The starting design was a nanobody directed at the catalytic subunit of molybdopterin synthase from an unclassified Hydrogenobaculum.

Target sequence: MIPKVSIGVEFIAREEDILRAVPKEVGASLTFLGIARASKEDGDIVELFYEAHEPMALKIFHDIRLKAIKDFSLIDAYIYHKIGSVKVGEVSFFVLVLGSHRDEVYKGSRFIVDEVKKEAPIWKKEVFKDGSSKWVMGA

Starting nanobody: QVQLVESGGGLVQSGDSLRLSCTASGRISYFQPLGWYRQAPGKRRELVADIWGRSYTNYADSVKGRFTISRDNTKDTVYLQMNSLKPEDTAVYYCNATNFPLRLDYWGKGTQVTVSS

This is the structural model for those sequences.
């Protein structure tokens, strides 16, 4: 069974494997990818390092997923986040939402992404080309 | 460094309510968990309640259904609503904020709550 929520060094499943087994009632899917990006103004970030309180992050992902399914009548949703080092250009955050029609998947995806960023105990450290680093305040 | 200042303690009668407040000198949105602990004379400090994110709460069994923890990030304040107080709730109540990435805890100086029969 493909886990619905996960936090770890690697994503536990690939989008294509999830989509291969979707119920025939699914008429829309929407994927959000959070990608590690660089800024030149702060000495060029080369990677992000993520730390989390993993048990609470998983509980919160689970609760957010269930609320989204209920409130937006989704068929299913998947929430994965990486921890550890994520290089610039790599995906750190994955949300897949499945629904009958497009309106609920747009709304459900936005809700899940916003709530994870507000609620989950996940922190990121910016690592710069010169080897220095700093923790980012806030979610 | 973050400073935490508790207020709202006092002497009340059994069955009364009190609301404790803890105001931080910095942004509380960065800290998880935020919590309330208490220490009665001759006893060890114990967790009363904590809150993760905006709404994910845990409570000691002895206070479930009577106490509610909450937070207001715009005021950098965490609250403990204490209803149906009992003499057994008599203690100094401490606010706690955790900086998880740095493994640091910050504590207030405490506020006394005394519940008479």
């Amino acid at each position: 069974m493909i886990p619905k929520v996960s936090i770890g060094v690697e994503f536990i499943a690939r989008e294509e494997d999830i989509l291969r087994a979707v119920p025939k009632e699914v008429g829309a899917s929407l994927t959000f990818l959070g990608i590690a990006r660089a800024s030149k103004e702060d000495g060029d970030i080369v990677e992000l390092f993520y730390e989390a309180h993993e048990p609470m992050a998983l509980k919160i992902f689970h609760d957010i997923r269930l609320k989204a399914i209920k409130d937006f009548s989704l068929i299913d949703a998947y929430i994965y986040h990486k921890i550890g080092s994520v290089k610039v250009g790599e995906v750190s955050f994955f949300v897949l939402v499945l629904g009958s029609h497009r309106d609920e998947v747009y709304k459900g995806s936005r809700f899940i992404v916003d709530e994870v960023k507000k609620e989950a105990p996940i922190w990121k450290k910016e690592v710069f080309k010169d080897g220095s680093s700093k923790w980012v305040m806030g979610a | 460094q973050v400073q935490l200042v508790e207020s709202g303690g006092g002497l009340v009668q059994s069955g009364d309510s009190l609301r404790l407040s803890c105001t931080a000198s910095g942004r509380i949105s960065y800290f998880q968990p935020l919590g309330w602990y208490r220490q009665a004379p001759g006893k060890r400090r114990e967790l009363v309640a904590d809150i993760w994110g905006r709404s994910y709460t845990n409570y000691a069994d002895s206070v479930k259904g009577r106490f509610t923890i909450s937070r207001d990030n715009t005021k950098d304040t965490v609250y403990l609503q204490m209803n149906s107080l009992k003499p057994e709730d008599t203690a100094v109540y401490y606010c706690n904020a955790t900086n998880f990435p740095l493994r640091l805890d910050y504590w207030g100086k405490g506020t006394q709550v005394t519940v008479s029969s």

Numbering runs sequentially along each chain, with no antibody scheme applied. All structures and outcomes were computed, and none came from an assay.

The nanobody sat across helices, strands and loops of the target. In CDR1, Tyr30 and Gln32 lay against the target's Trp123. In CDR2, Trp52, Arg54 and Tyr56 met a largely helical surface including the target's Met56, Ile60 and Glu119, while CDR3 reached the strand residues Glu51, Trp123 and Trp135. This design was the first baseline, the best so far against which a mutant was judged.

## Mutant 1: F100L

The binder's Phe100, which rested on the target's Glu51, Ala52, His53 and Trp123, became leucine. The mutant was predicted to bind less well than the baseline. Leucine only grazed Glu51, and the binder's Arg103 lost its salt bridge to that residue. Hydrophobicity without a broad ring was apparently insufficient.

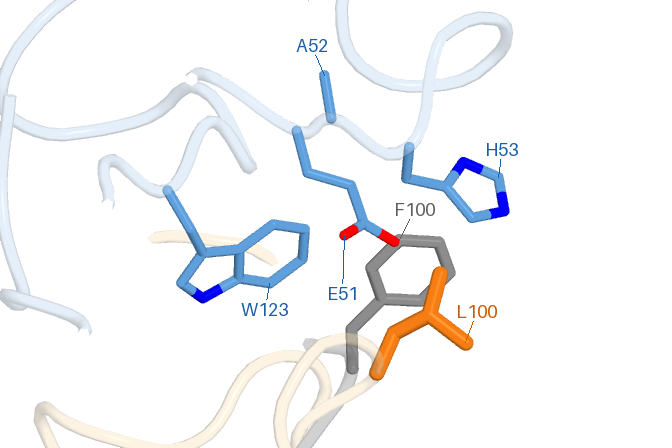
F100L beside the target's Glu51, His53 and Trp123, with the old side chain gray, the new one orange and target residues blue. Each close-up shows one of several predicted models, with close polar atoms joined by dashes; a bond that most other predictions lack is treated as absent in the text.

## Mutant 2: F100E

F100E put an acid in place of the same ring, and impaired predicted binding. Glutamate found no steady partner. The binder's Leu102 gained the target's Met137, but Gln32 left Trp123 and the Arg103 salt bridge broke. Losing the ring probably cost packing, and the nearby Glu51 may have repelled the new charge.

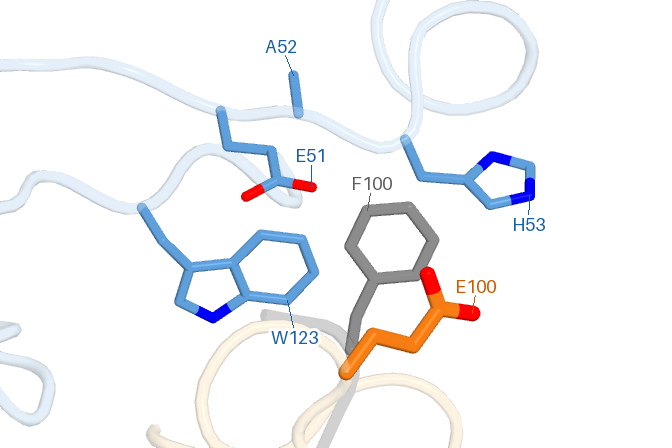
F100E with the target's Glu51, Ala52, His53 and Trp123.

## Mutant 3: R54Q

The binder's Arg54 formed salt bridges with the target's Glu115 and Glu119, but lay close to the positive Lys118. The R54Q variant looked like a better binder in the model and became the baseline. Glutamine packed against Lys118 and kept a backbone hydrogen bond to Glu119. Relief of repulsion plausibly outweighed the lost salt bridges.

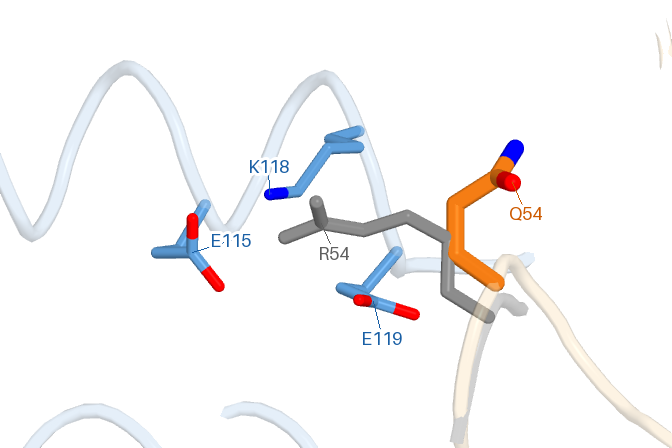
R54Q with the target's Glu115, Lys118 and Glu119.

## Mutant 4: R103E

R103E reversed the charge of the binder residue paired with the target's Glu51. The prediction was a large reduction in binding. No reliable pose emerged, although an attraction turned into a repulsion was a likely cause.

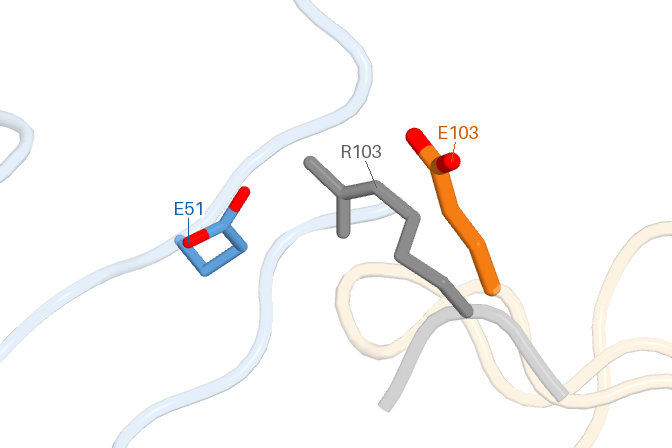
R103E laid onto the earlier design's pose, beside the target's Glu51.

## Mutant 5: Y56M

Methionine replaced the binder's Tyr56, which lay against the target's Ile60, Asp63 and Glu119. This mutant was expected to hold the target far less well than the baseline. It could not be placed with confidence, suggesting that a flexible chain was a poor substitute for the ring.

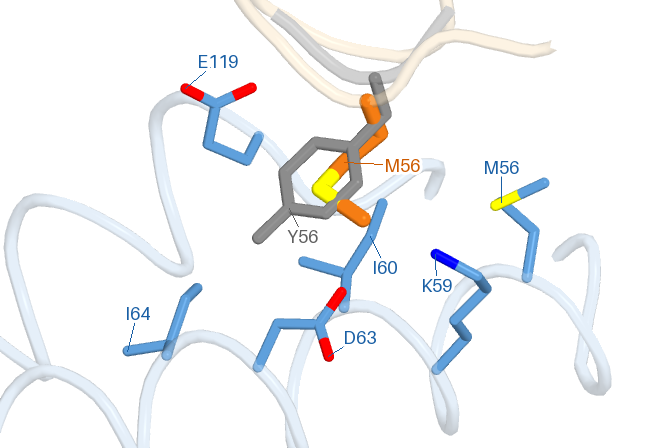
Y56M with the target's Ile60, Asp63, Glu119 and neighbours.

## Mutant 6: Y56N

Y56N exchanged the same tyrosine for a short amide, and weakened computed binding. Asparagine retained only the target's Ile60, probably lacking the reach to cover Asp63 and Glu119 as well.

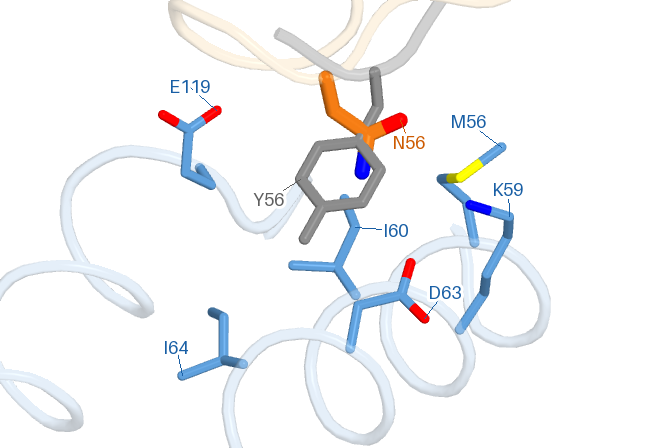
Y56N with the target's Ile60, Asp63, Glu119 and neighbours.

## Mutant 7: N58Q

The binder's Asn58 had no steady contact with the target. The N58Q variant was modelled as a stronger binder and became the baseline, carrying R54Q with it. Glutamine packed on the target's Met56 and hydrogen-bonded to Lys59.

Nearby, the binder's Tyr56 gained packing on Met56 and a hydrogen bond to Asp63, and Gln54 formed a backbone-to-backbone bond with Lys118, although Tyr30 lost its bond to Trp123. The extra methylene seemed to bring the amide within reach and settle CDR2 against the helices.

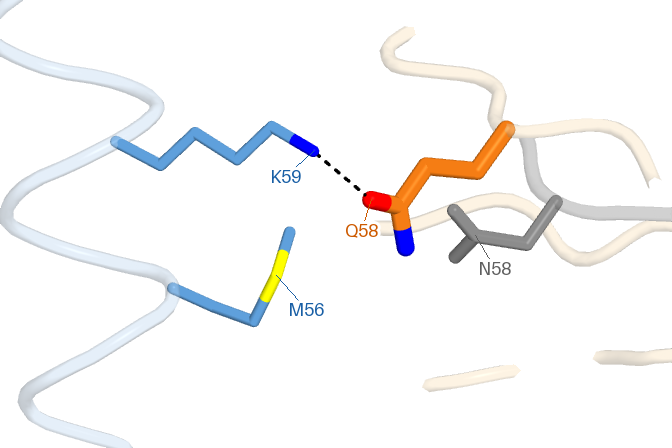
N58Q with the target's Met56 and Lys59.

## Mutant 8: P101Y

Tyrosine replaced the binder's Pro101, which nestled against the target's Trp123 and Trp135. Predicted binding fell sharply, and no dependable pose was found. Proline stacks well on indole rings and restrains a loop, so either fit or loop shape may have suffered.

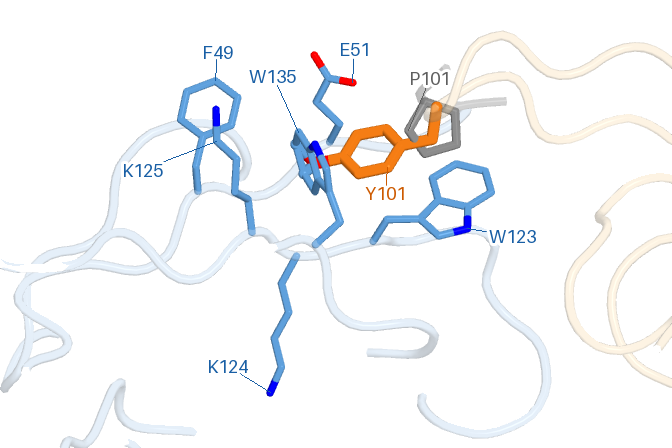
P101Y with the target's Trp123, Trp135 and surrounding residues.

## Mutant 9: Y56W

The binder's Tyr56 now covered the target's Met56, Ile60, Asp63 and Glu119, hydrogen-bonding to the last two. With tryptophan there, the nanobody was predicted to bind less tightly than the baseline. The indole kept those bonds and reached Lys59, but no longer packed on Glu119. Gln54 lost its backbone bond to Lys118, and Gln58 left Met56, so the larger ring may have displaced its neighbours.

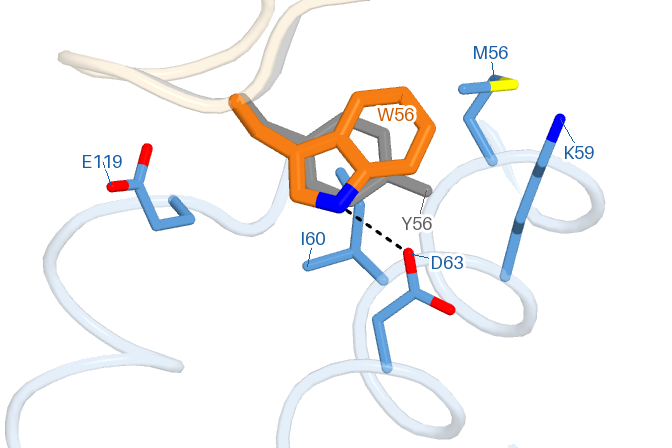
Y56W with the target's Met56, Lys59, Ile60, Asp63 and Glu119.

## Mutant 10: S55F

The binder's Ser55 hydrogen-bonded to the target's Glu119 through both backbone and hydroxyl. S55F severely impaired modelled binding. Phenylalanine merely brushed Lys118 and Glu119, while the binder's Gln54 came away from Lys118 and Tyr56 from Met56. A bulky ring with no donor probably could not occupy this polar spot.

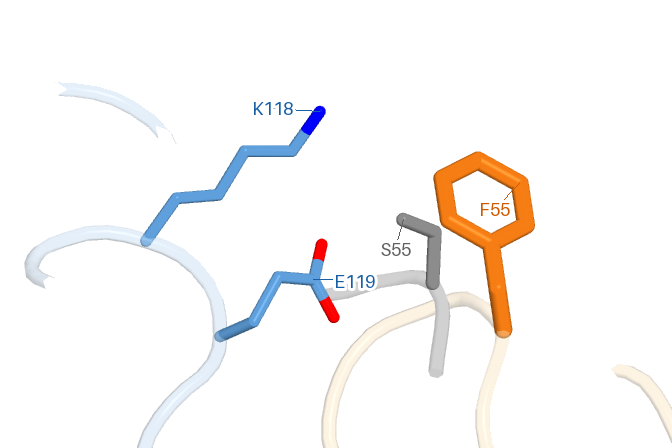
S55F with the target's Lys118 and Glu119.

## Mutant 11: S55G

S55G removed the same serine's side chain. The variant looked like a far poorer binder in the prediction. The backbone bond to the target's Glu119 survived, but Lys59 switched its hydrogen bond from the binder's Gln58 to Tyr56, and Phe100 left the target's His53. The missing hydroxyl and a looser loop may both have contributed.

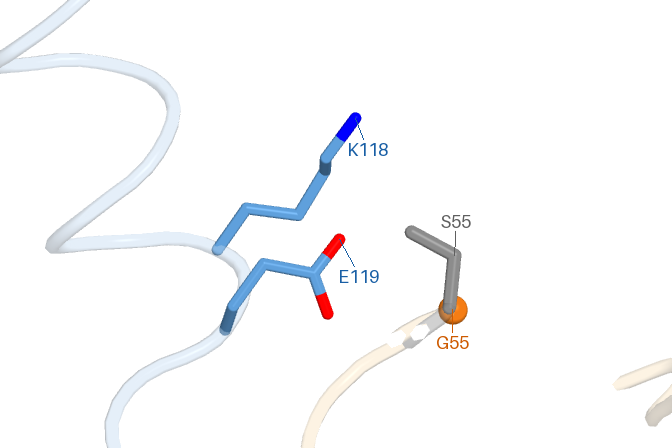
S55G with the target's Lys118 and Glu119.

## Mutant 12: Y56K

Y56K placed a positive charge where the binder's tyrosine had bonded to the target's Asp63 and Glu119. The computed result was much weaker binding. Lysine paired with neither acid and touched only Ile60, while the binder's Gln58 lost both its partners. Charge apparently could not stand in for ring packing.

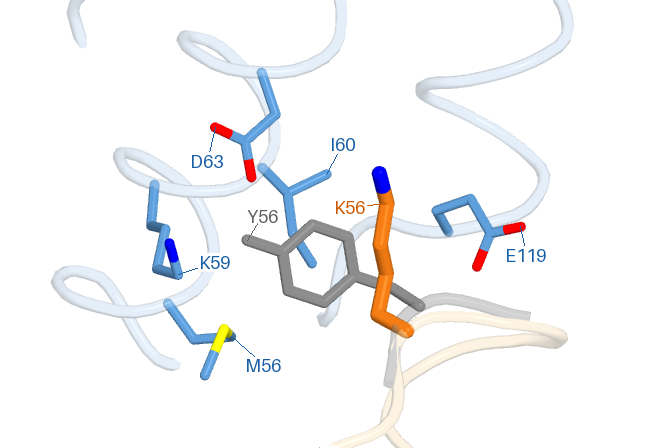
Y56K with the target's Met56, Lys59, Ile60, Asp63 and Glu119.

## Mutant 13: S55A

S55A deleted just the hydroxyl that the binder's Ser55 offered to the target's Glu119. The mutant was expected to bind less well than the baseline. Alanine kept its own backbone bond, but the flanking Gln54 and Tyr56 lost theirs to Lys118 and Glu119, respectively. The hydroxyl thus seemed to matter, with alanine's milder loss perhaps reflecting less flexibility than glycine and less bulk than phenylalanine.

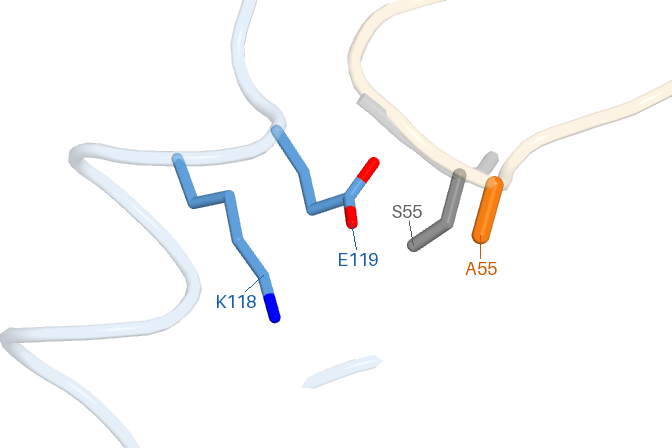
S55A with the target's Lys118 and Glu119.

## Mutant 14: Q54G

The binder's Gln54 packed on the target's Lys118 and made backbone bonds to it and Glu119. Q54G lowered predicted binding. Only the Glu119 bond remained, suggesting that glutamine had supplied useful packing as well as removing a charge.

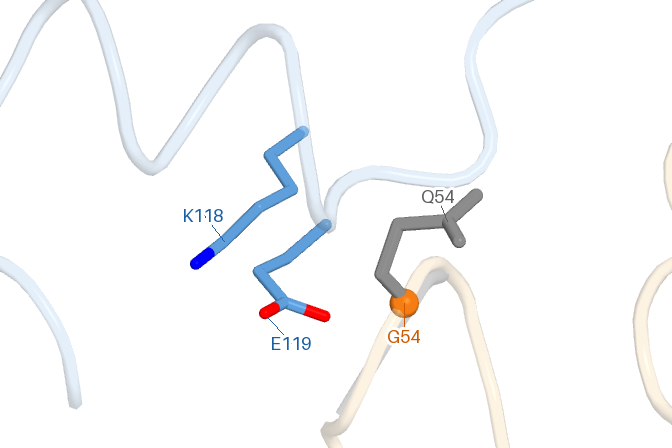
Q54G with the target's Lys118 and Glu119.

## Mutant 15: Y56Q

Glutamine replaced the binder's Tyr56 in its seat between the target's Met56, Ile60, Asp63 and Glu119. The variant was modelled as a much worse binder. It touched Ile60 and Glu119 without the tyrosine's hydrogen bonds, and the binder's Gln58 let go of Lys59. The ring again seemed necessary, though the contacts did not explain why asparagine had earlier cost less.

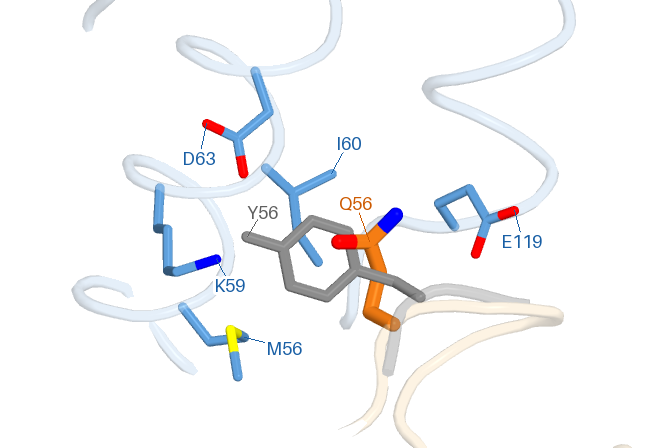
Y56Q with the target's Met56, Lys59, Ile60, Asp63 and Glu119.

## Mutant 16: P33R

Arginine replaced the binder's Pro33, a CDR1 residue with no lasting target contact. Predicted binding improved, and the mutant became the baseline. Arginine found no steady partner either. The binder's Leu102 gained the target's Met137, while Gln32 left Pro121 and Phe100 left Glu51. These shifts did not clearly explain the gain, which may have arisen indirectly through loop shape.

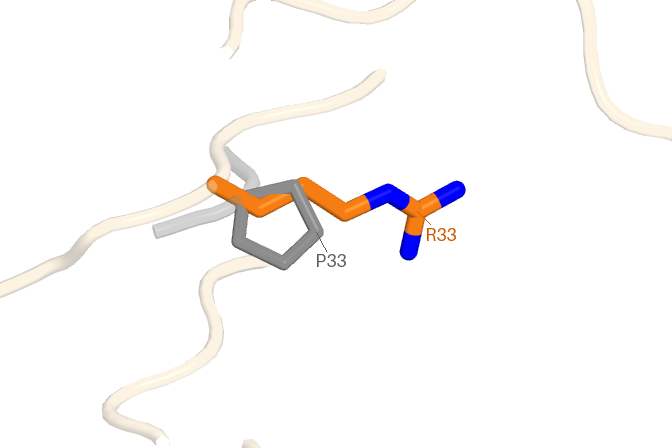
P33R, with no target residue close enough to be drawn.

## Mutant 17: W52F

The binder's Trp52, lying on the target's His53, Met56 and Pro121, became phenylalanine. This mutant was predicted to bind far more weakly than the baseline. The smaller ring touched the same residues, but the binder's Gln58 lost Lys59 and Leu102 lost Met137. The indole may have filled the site more completely, though the contacts hardly accounted for so large a drop.

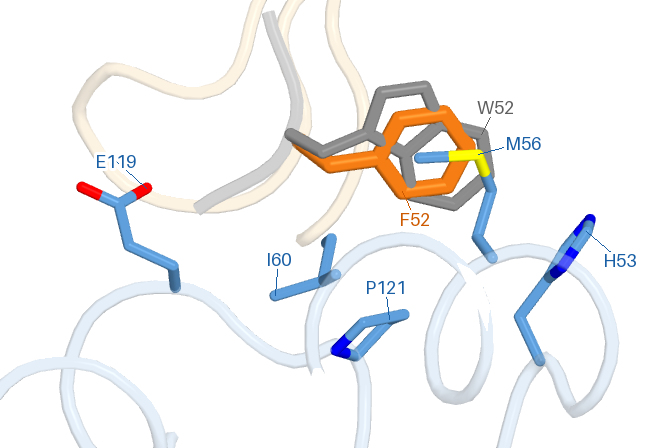
W52F with the target's His53, Met56, Pro121 and neighbours.

## Mutant 18: G53R

The binder's Gly53 only skimmed the target's Lys118 and Glu119. G53R left predicted binding about the same and was not kept. Arginine hydrogen-bonded to the backbone of the target's Lys117 and Ala120 and packed along Glu119 to Pro121, while the binder's Tyr56 lost its packing on Glu119. That loss, or the cost of immobilizing a long side chain, may have offset the new contacts.

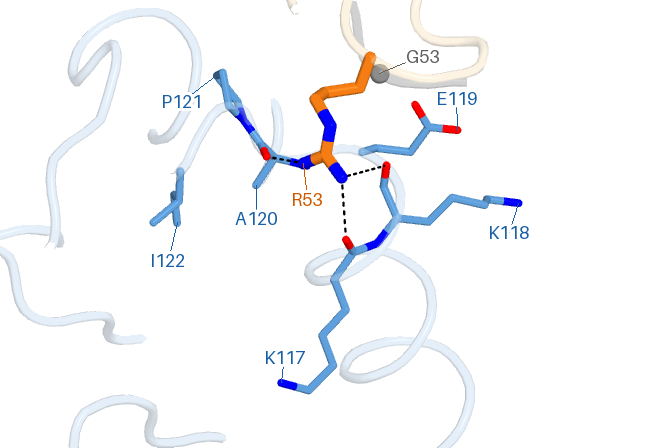
G53R with the target's Lys117 through Ile122.

## The resulting interface

The best design combined R54Q, N58Q and P33R. It had a confidently modelled interface and was predicted to bind far better than the start.

Final nanobody: QVQLVESGGGLVQSGDSLRLSCTASGRISYFQRLGWYRQAPGKRRELVADIWGQSYTQYADSVKGRFTISRDNTKDTVYLQMNSLKPEDTAVYYCNATNFPLRLDYWGKGTQVTVSS

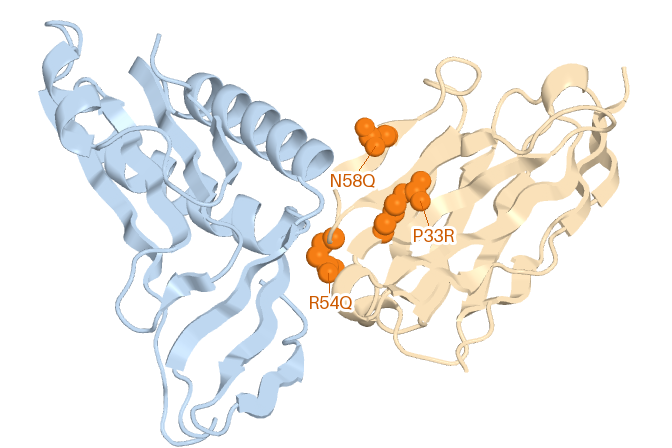
The whole final complex, with the target pale blue, the binder pale orange and side chains that differ from the start as orange spheres.

In CDR2, the predictions favored tryptophan at binder position 52, over the target's His53, Met56 and Pro121, and tyrosine at 56, combining a flat ring with a hydrogen bond to Asp63. They also favored a neutral side chain able to pack on Lys118 at 54, serine's small hydroxyl for Glu119 at 55, and an amide long enough to reach Lys59 at 58.

In CDR3, they favored an aromatic ring at 100 against the target's His53 and Trp123, proline at 101 against Trp123 and Trp135, and a positive charge at 103 for Glu51, with Leu102 resting on Met137. Arginine at 33 in CDR1 helped without an evident contact.

The changes to avoid, on these predictions, were acids near Glu51, arginine at 54, glycine at 54 or 55, loss of the hydroxyl at 55, bulky rings at 55 or 101, and departures from the existing aromatics, even for rings of another size.